The target is a type I restriction enzyme R protein N-terminal domain-containing protein from a marine sediment metagenome.

Target sequence: MNEKDIKEKLKKAIWNLFINQKDIFEFTPESGVTEWNLTHHLAFEIQKEFPEYQLDIELTKPSFNNRRPDIILHERQTHNNNFLVIEVKCQKSPLNDINKIKDYWFDYPLRYKFGASTNIENLHKYNITIIKNQDRNSKREE

Starting minibinder: MSKEELAALFFKDLTVGFDEFLAELAKEDSTDDQARDKAHVYGTMFLDEWEKEHAGFDARDVGNAAYDYVMSRIDEFLAQ

Every structure and binding outcome here is a computed prediction, and nothing has been measured.

The binder's D37 forms salt bridges with target K7 and K11, while its T44 rests against target W15 and F18 and hydrogen-bonds to H124. Would a D37S, T44D variant be predicted to beat the starting design, our first incumbent? No, it falls short, with no reliable binding pose. Serine gives up the charge pairing and aspartate puts a charge beside aromatic rings, so either could be responsible.

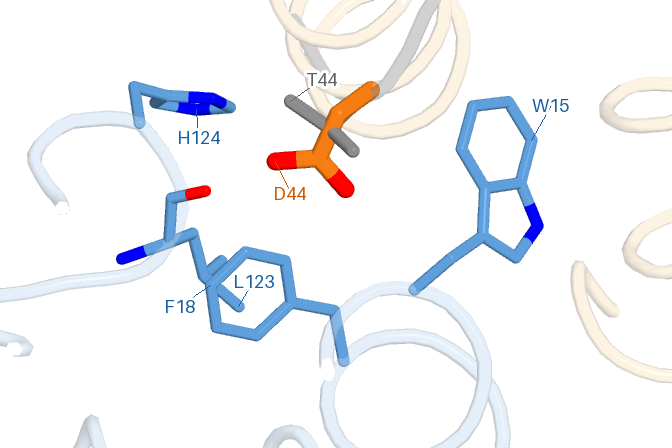
T44D overlaid on the earlier pose near target W15, F18 and H124, with the old side chain gray, the new one orange and target residues blue. Here and below, any dashes link polar atoms that lie close in one sampled model; the text counts only contacts that most of the models share.

Binder Y67 lies against target K12 and W15. How does Y67V, together with T44V, alter predicted recognition? Recognition worsens, and the model cannot place the binder with confidence. Valine has threonine's shape but lacks its hydroxyl, and it covers much less surface than tyrosine. Both losses may matter.

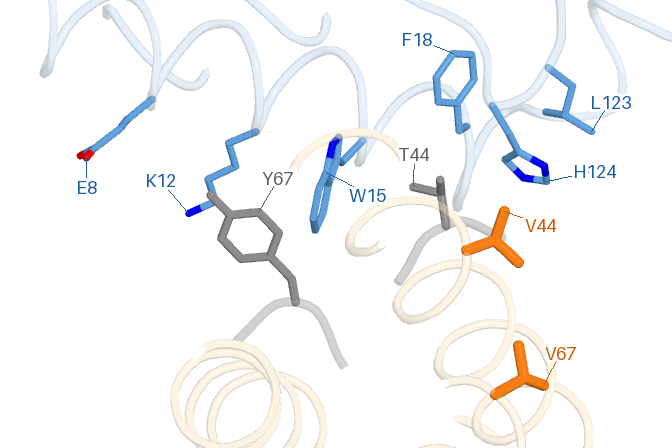
T44V and Y67V with target K12, W15, F18 and H124.

Binder G43 only grazes target W15, the ring Y67 also touches. Would G43L with Y67R be expected to bind less well than the incumbent? Yes, less well, and no clear pose emerges. Leucine may crowd the tryptophan, while arginine brings a positive charge toward target K12.

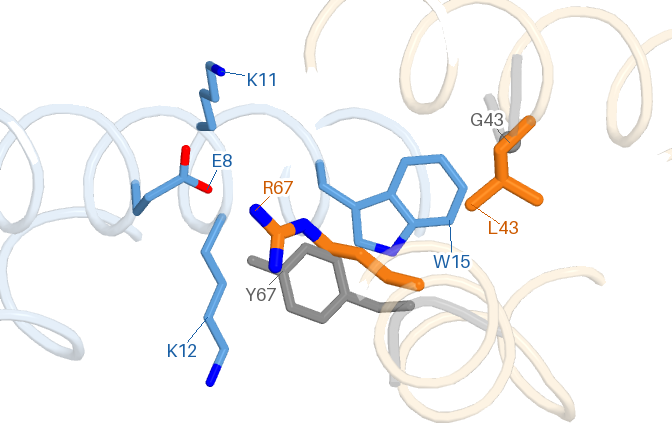
G43L and Y67R with target E8, K11, K12 and W15.

Binder L47 also leans on target W15, and D48 pairs with target K22 while touching L123. If the binder carried L47W and D48Q, would predicted binding get stronger? No, it weakens, leaving the pose uncertain. A second tryptophan may be too bulky here, and glutamine cannot form the salt bridge.

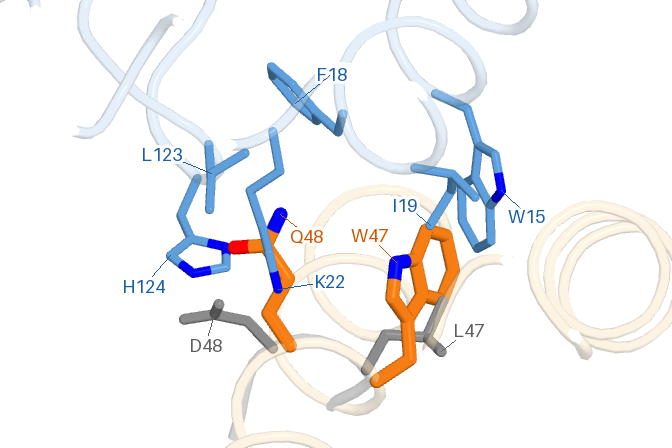
L47W and D48Q overlaid on the earlier pose near target W15, I19, K22 and L123.

This round pairs G43L, at the edge of target W15, with D48S, at the salt bridge to target K22. Would that variant outdo the incumbent in the model? No, it does worse and has no dependable pose. Both leucine-43 variants lose, which suggests a tight space, though each carries another mutation.

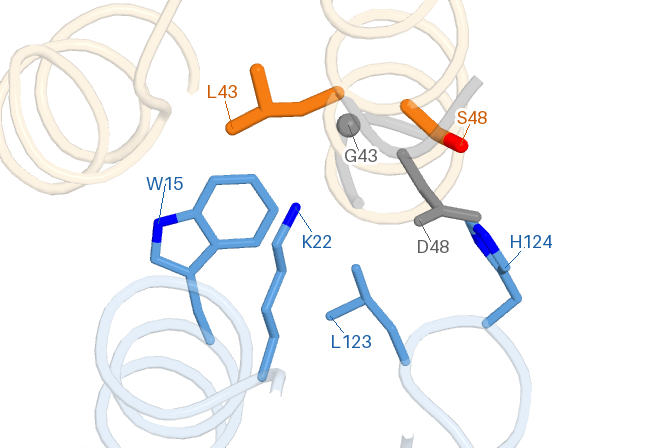
G43L and D48S with target W15, K22, L123 and H124.

Binder H40 sits against target K11, W15 and Y126, hydrogen-bonding to Y126 and the K11 backbone. The backbone of binder G63 hydrogen-bonds to W15. What do H40W and G63Y do to modelled recognition? It deteriorates, and the binder's placement becomes unclear. Both add bulk, and a tyrosine replacing glycine could keep the backbone from approaching W15.

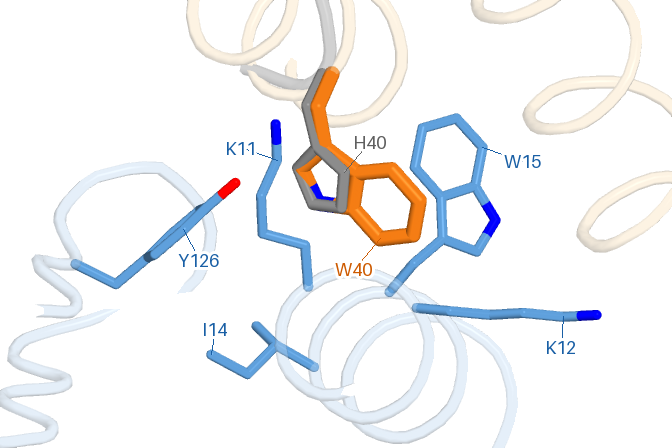
H40W overlaid on the earlier pose near target K11, I14, W15 and Y126.

Binder D37 pairs with target K7 and K11, and L47 contacts target W15. Would D37N with L47E be predicted to bind more weakly? Yes, and no convincing complex forms. A plausible reading is that charge is removed where lysines welcome it and added where a ring prefers a nonpolar neighbour.

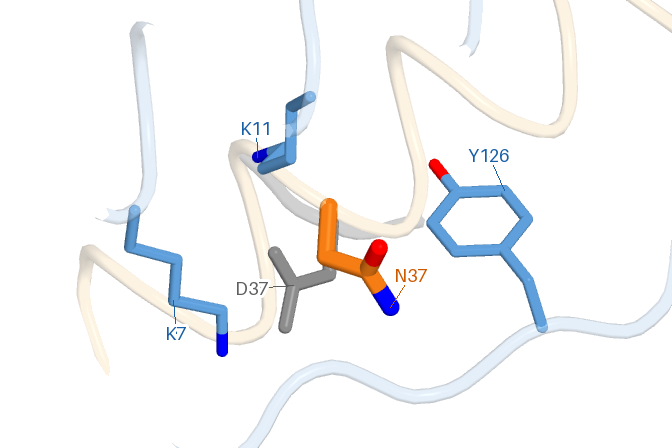
D37N overlaid on the earlier pose near target K7, K11 and Y126.

Binder E51 makes a salt bridge with target K22, while N64 just brushes target N16. Would E51D and N64L strengthen computed binding? No, they weaken it, with no trustworthy pose to inspect. The shorter aspartate may struggle to reach the lysine, and leucine may suit its polar surroundings poorly.

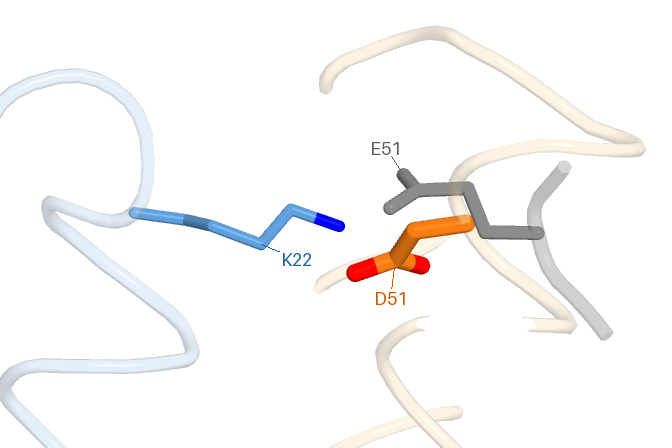
E51D overlaid on the earlier pose near target K22.

Binder V41 touches target Y126, and G63 offers its backbone to target W15. Is a V41I, G63V variant expected to beat the incumbent? No, it comes out behind, its pose unresolved. Both replacements of G63 lose, consistent with a need for close backbone approach, but isoleucine could share the blame.

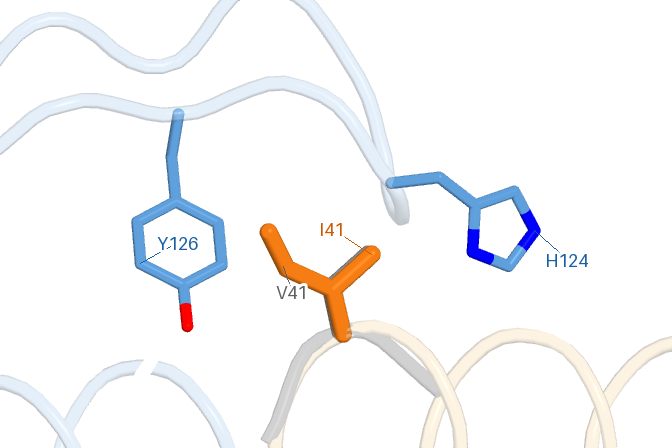
V41I overlaid on the earlier pose near target H124 and Y126.

Binder R60 lies along target I19 and N20, and G43 skirts target W15. How do G43V and R60W change predicted recognition? It gets worse, and the model settles on no firm arrangement. Valine may crowd W15 as leucine might, and a rigid tryptophan may fit less easily than flexible arginine.

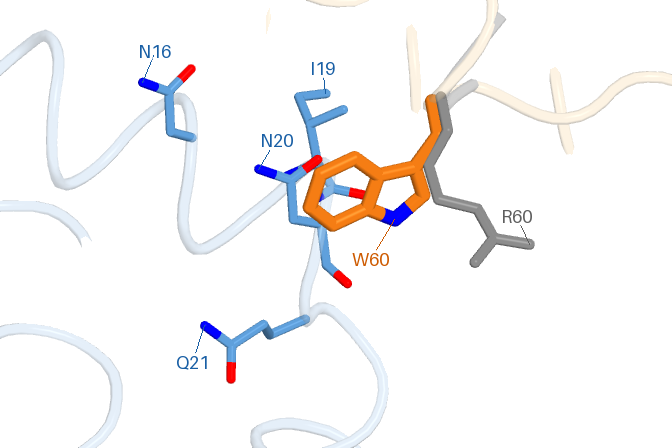
R60W overlaid on the earlier pose near target N16, I19 and N20.

Binder L47 rests on target W15, and D48 contacts target K22 and L123. Would L47I with D48F bind less well in the model? No, it binds better and becomes the incumbent. I47 keeps W15 and also reaches target I19. F48 loses the salt bridge but lies against K22, L123 and H124. Broader nonpolar contact may explain the gain, although neither mutation is tested alone.

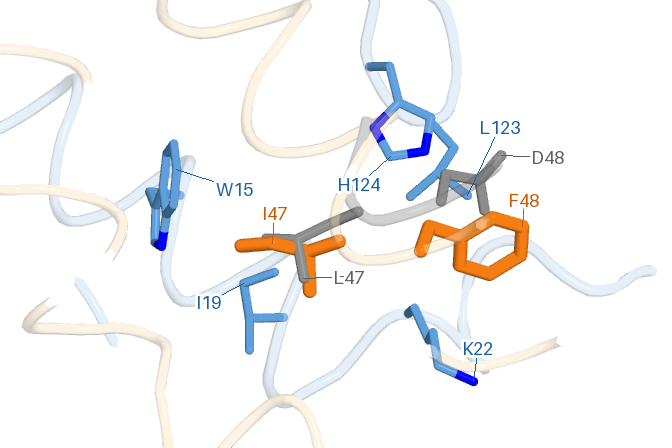
L47I and D48F with target W15, I19, K22, L123 and H124.

Binder M45 touches target H124, as does the new F48, which also covers K22 and L123. If the binder carried M45E and the reversion F48D, would predicted binding get stronger? Yes, much stronger, and this design takes over with I47 retained. E45 still touches H124. D48 restores the K22 salt bridge and now hydrogen-bonds to H124 as well.

Acidic side chains seem to suit this lysine and histidine patch, though the contacts alone do not show what E45 adds. The incumbent now differs from the start only by L47I and M45E, so phenylalanine at 48 is not needed for an improvement.

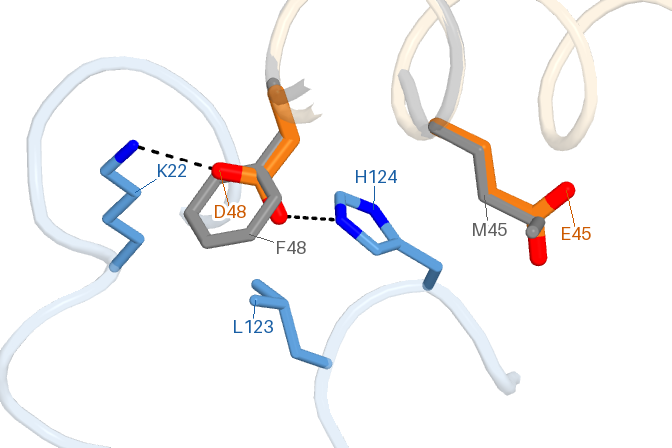
M45E and F48D with target K22, L123 and H124.

In this incumbent, binder V41 contacts target Y126 and R60 contacts target N20. Would a V41I, R60D variant be predicted to do better? No, it falls far short. I41 touches both H124 and Y126, but D60 scarcely reaches I19 and N20. Losing arginine's reach may be costly, yet V41I has now appeared in two losing variants, so an added contact does not clear it.

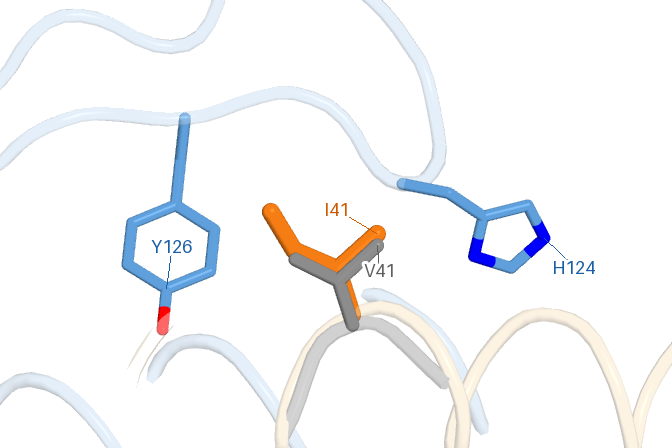
V41I with target H124 and Y126.

Binder R36 forms a salt bridge with target E8, though it sits near the like-charged K11, and E51 pairs with target K22. How do R36I and E51V affect computed recognition? It worsens. I36 only skims E8 and K11, and V51 makes no lasting contact. The two salt bridges are probably worth more than any relief from repulsion.

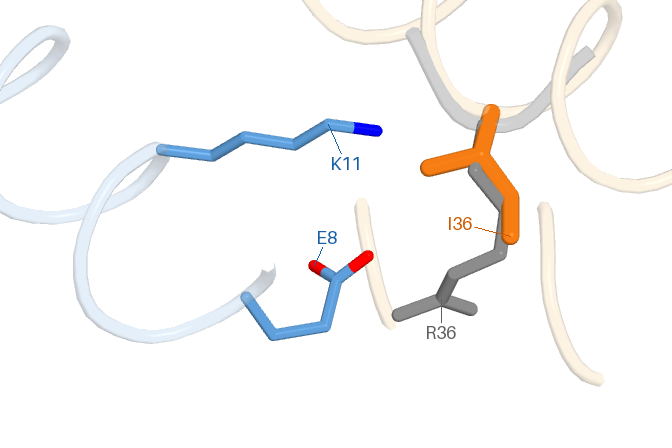
R36I with target E8 and K11.

Binder A59 is at the fringe of target I19, while Y67 covers K12 and W15. Would A59F with Y67G be expected to bind less well? Yes, far less well, and no credible pose remains. Glycine strips away the ring and may loosen the helix, while phenylalanine could crowd I19. All three replacements of Y67 belong to losing pairs.

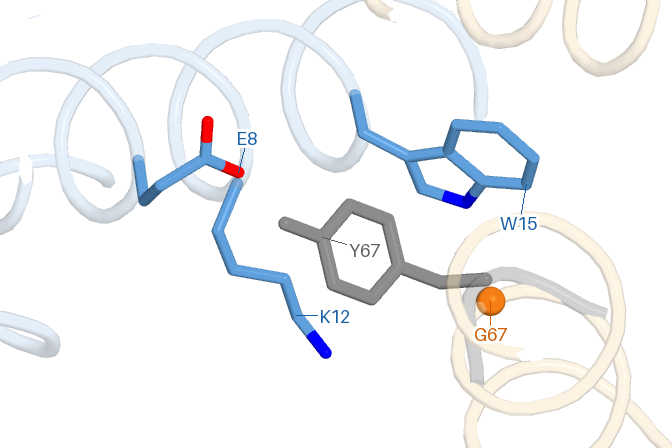
Y67G overlaid on the earlier pose near target E8, K12 and W15.

Binder H40 now contacts target K11, I14, W15 and Y126 and retains its two hydrogen bonds, while N64 is only just in touch with target K12 and N16. Would H40F and N64D make predicted binding stronger? Yes, and both are kept. F40 gives up the hydrogen bonds but holds the same neighbours and adds target F18. D64 forms a salt bridge with K12, and binder D37 gains a hydrogen bond to Y126.

Phenylalanine probably suits this largely nonpolar pocket, and aspartate complements the lysine, but the credit cannot be divided. The earlier loss with H40W might reflect its greater size or its partner, G63Y.

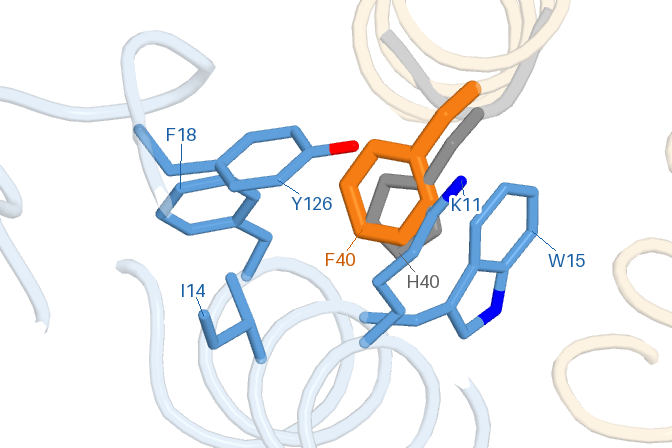
H40F with target K11, I14, W15, F18 and Y126.

That design is the best overall. It carries H40F, M45E, L47I and N64D, has a confidently modelled interface, and is predicted to bind far better than the start.

Final minibinder: MSKEELAALFFKDLTVGFDEFLAELAKEDSTDDQARDKAFVYGTEFIDEWEKEHAGFDARDVGDAAYDYVMSRIDEFLAQ

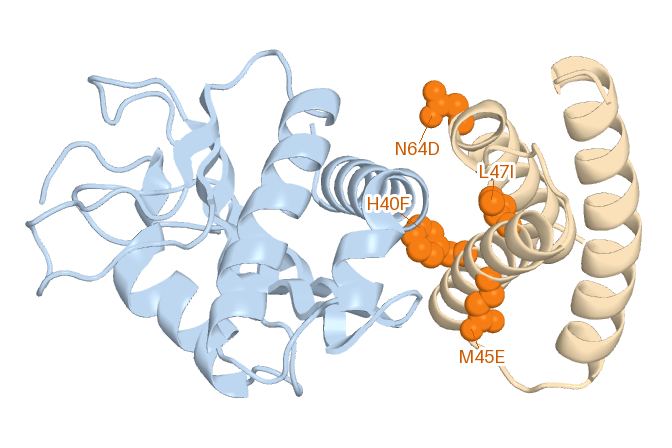
The whole final complex, with the target pale blue, the binder pale orange and the side chains that differ from the start as orange spheres.

The predictions favor a close, mostly nonpolar fit around target W15 and its neighbours I14, F18, I19 and Y126. The binder's second helix supplies phenylalanine at 40, valine at 41, isoleucine at 47 and a threonine at 44 that also hydrogen-bonds to target H124. Its third helix adds Y67, V70 and the backbone of G63 against W15.

Around that core, they favor complementary charges and polar contacts. Binder D37 meets target K11, D64 meets K12, D48 and E51 meet K22, and E45 sits beside H124. Binder R36 pairs with target E8, and the long R60 reaches N20.

The changes to avoid appear to be enlarging the binder's glycines at 43 and 63, replacing T44 or Y67, putting tryptophan or a charge at 47, and giving up salt bridges with nothing in return. Since mutations always come in pairs here, each of these preferences is an inference.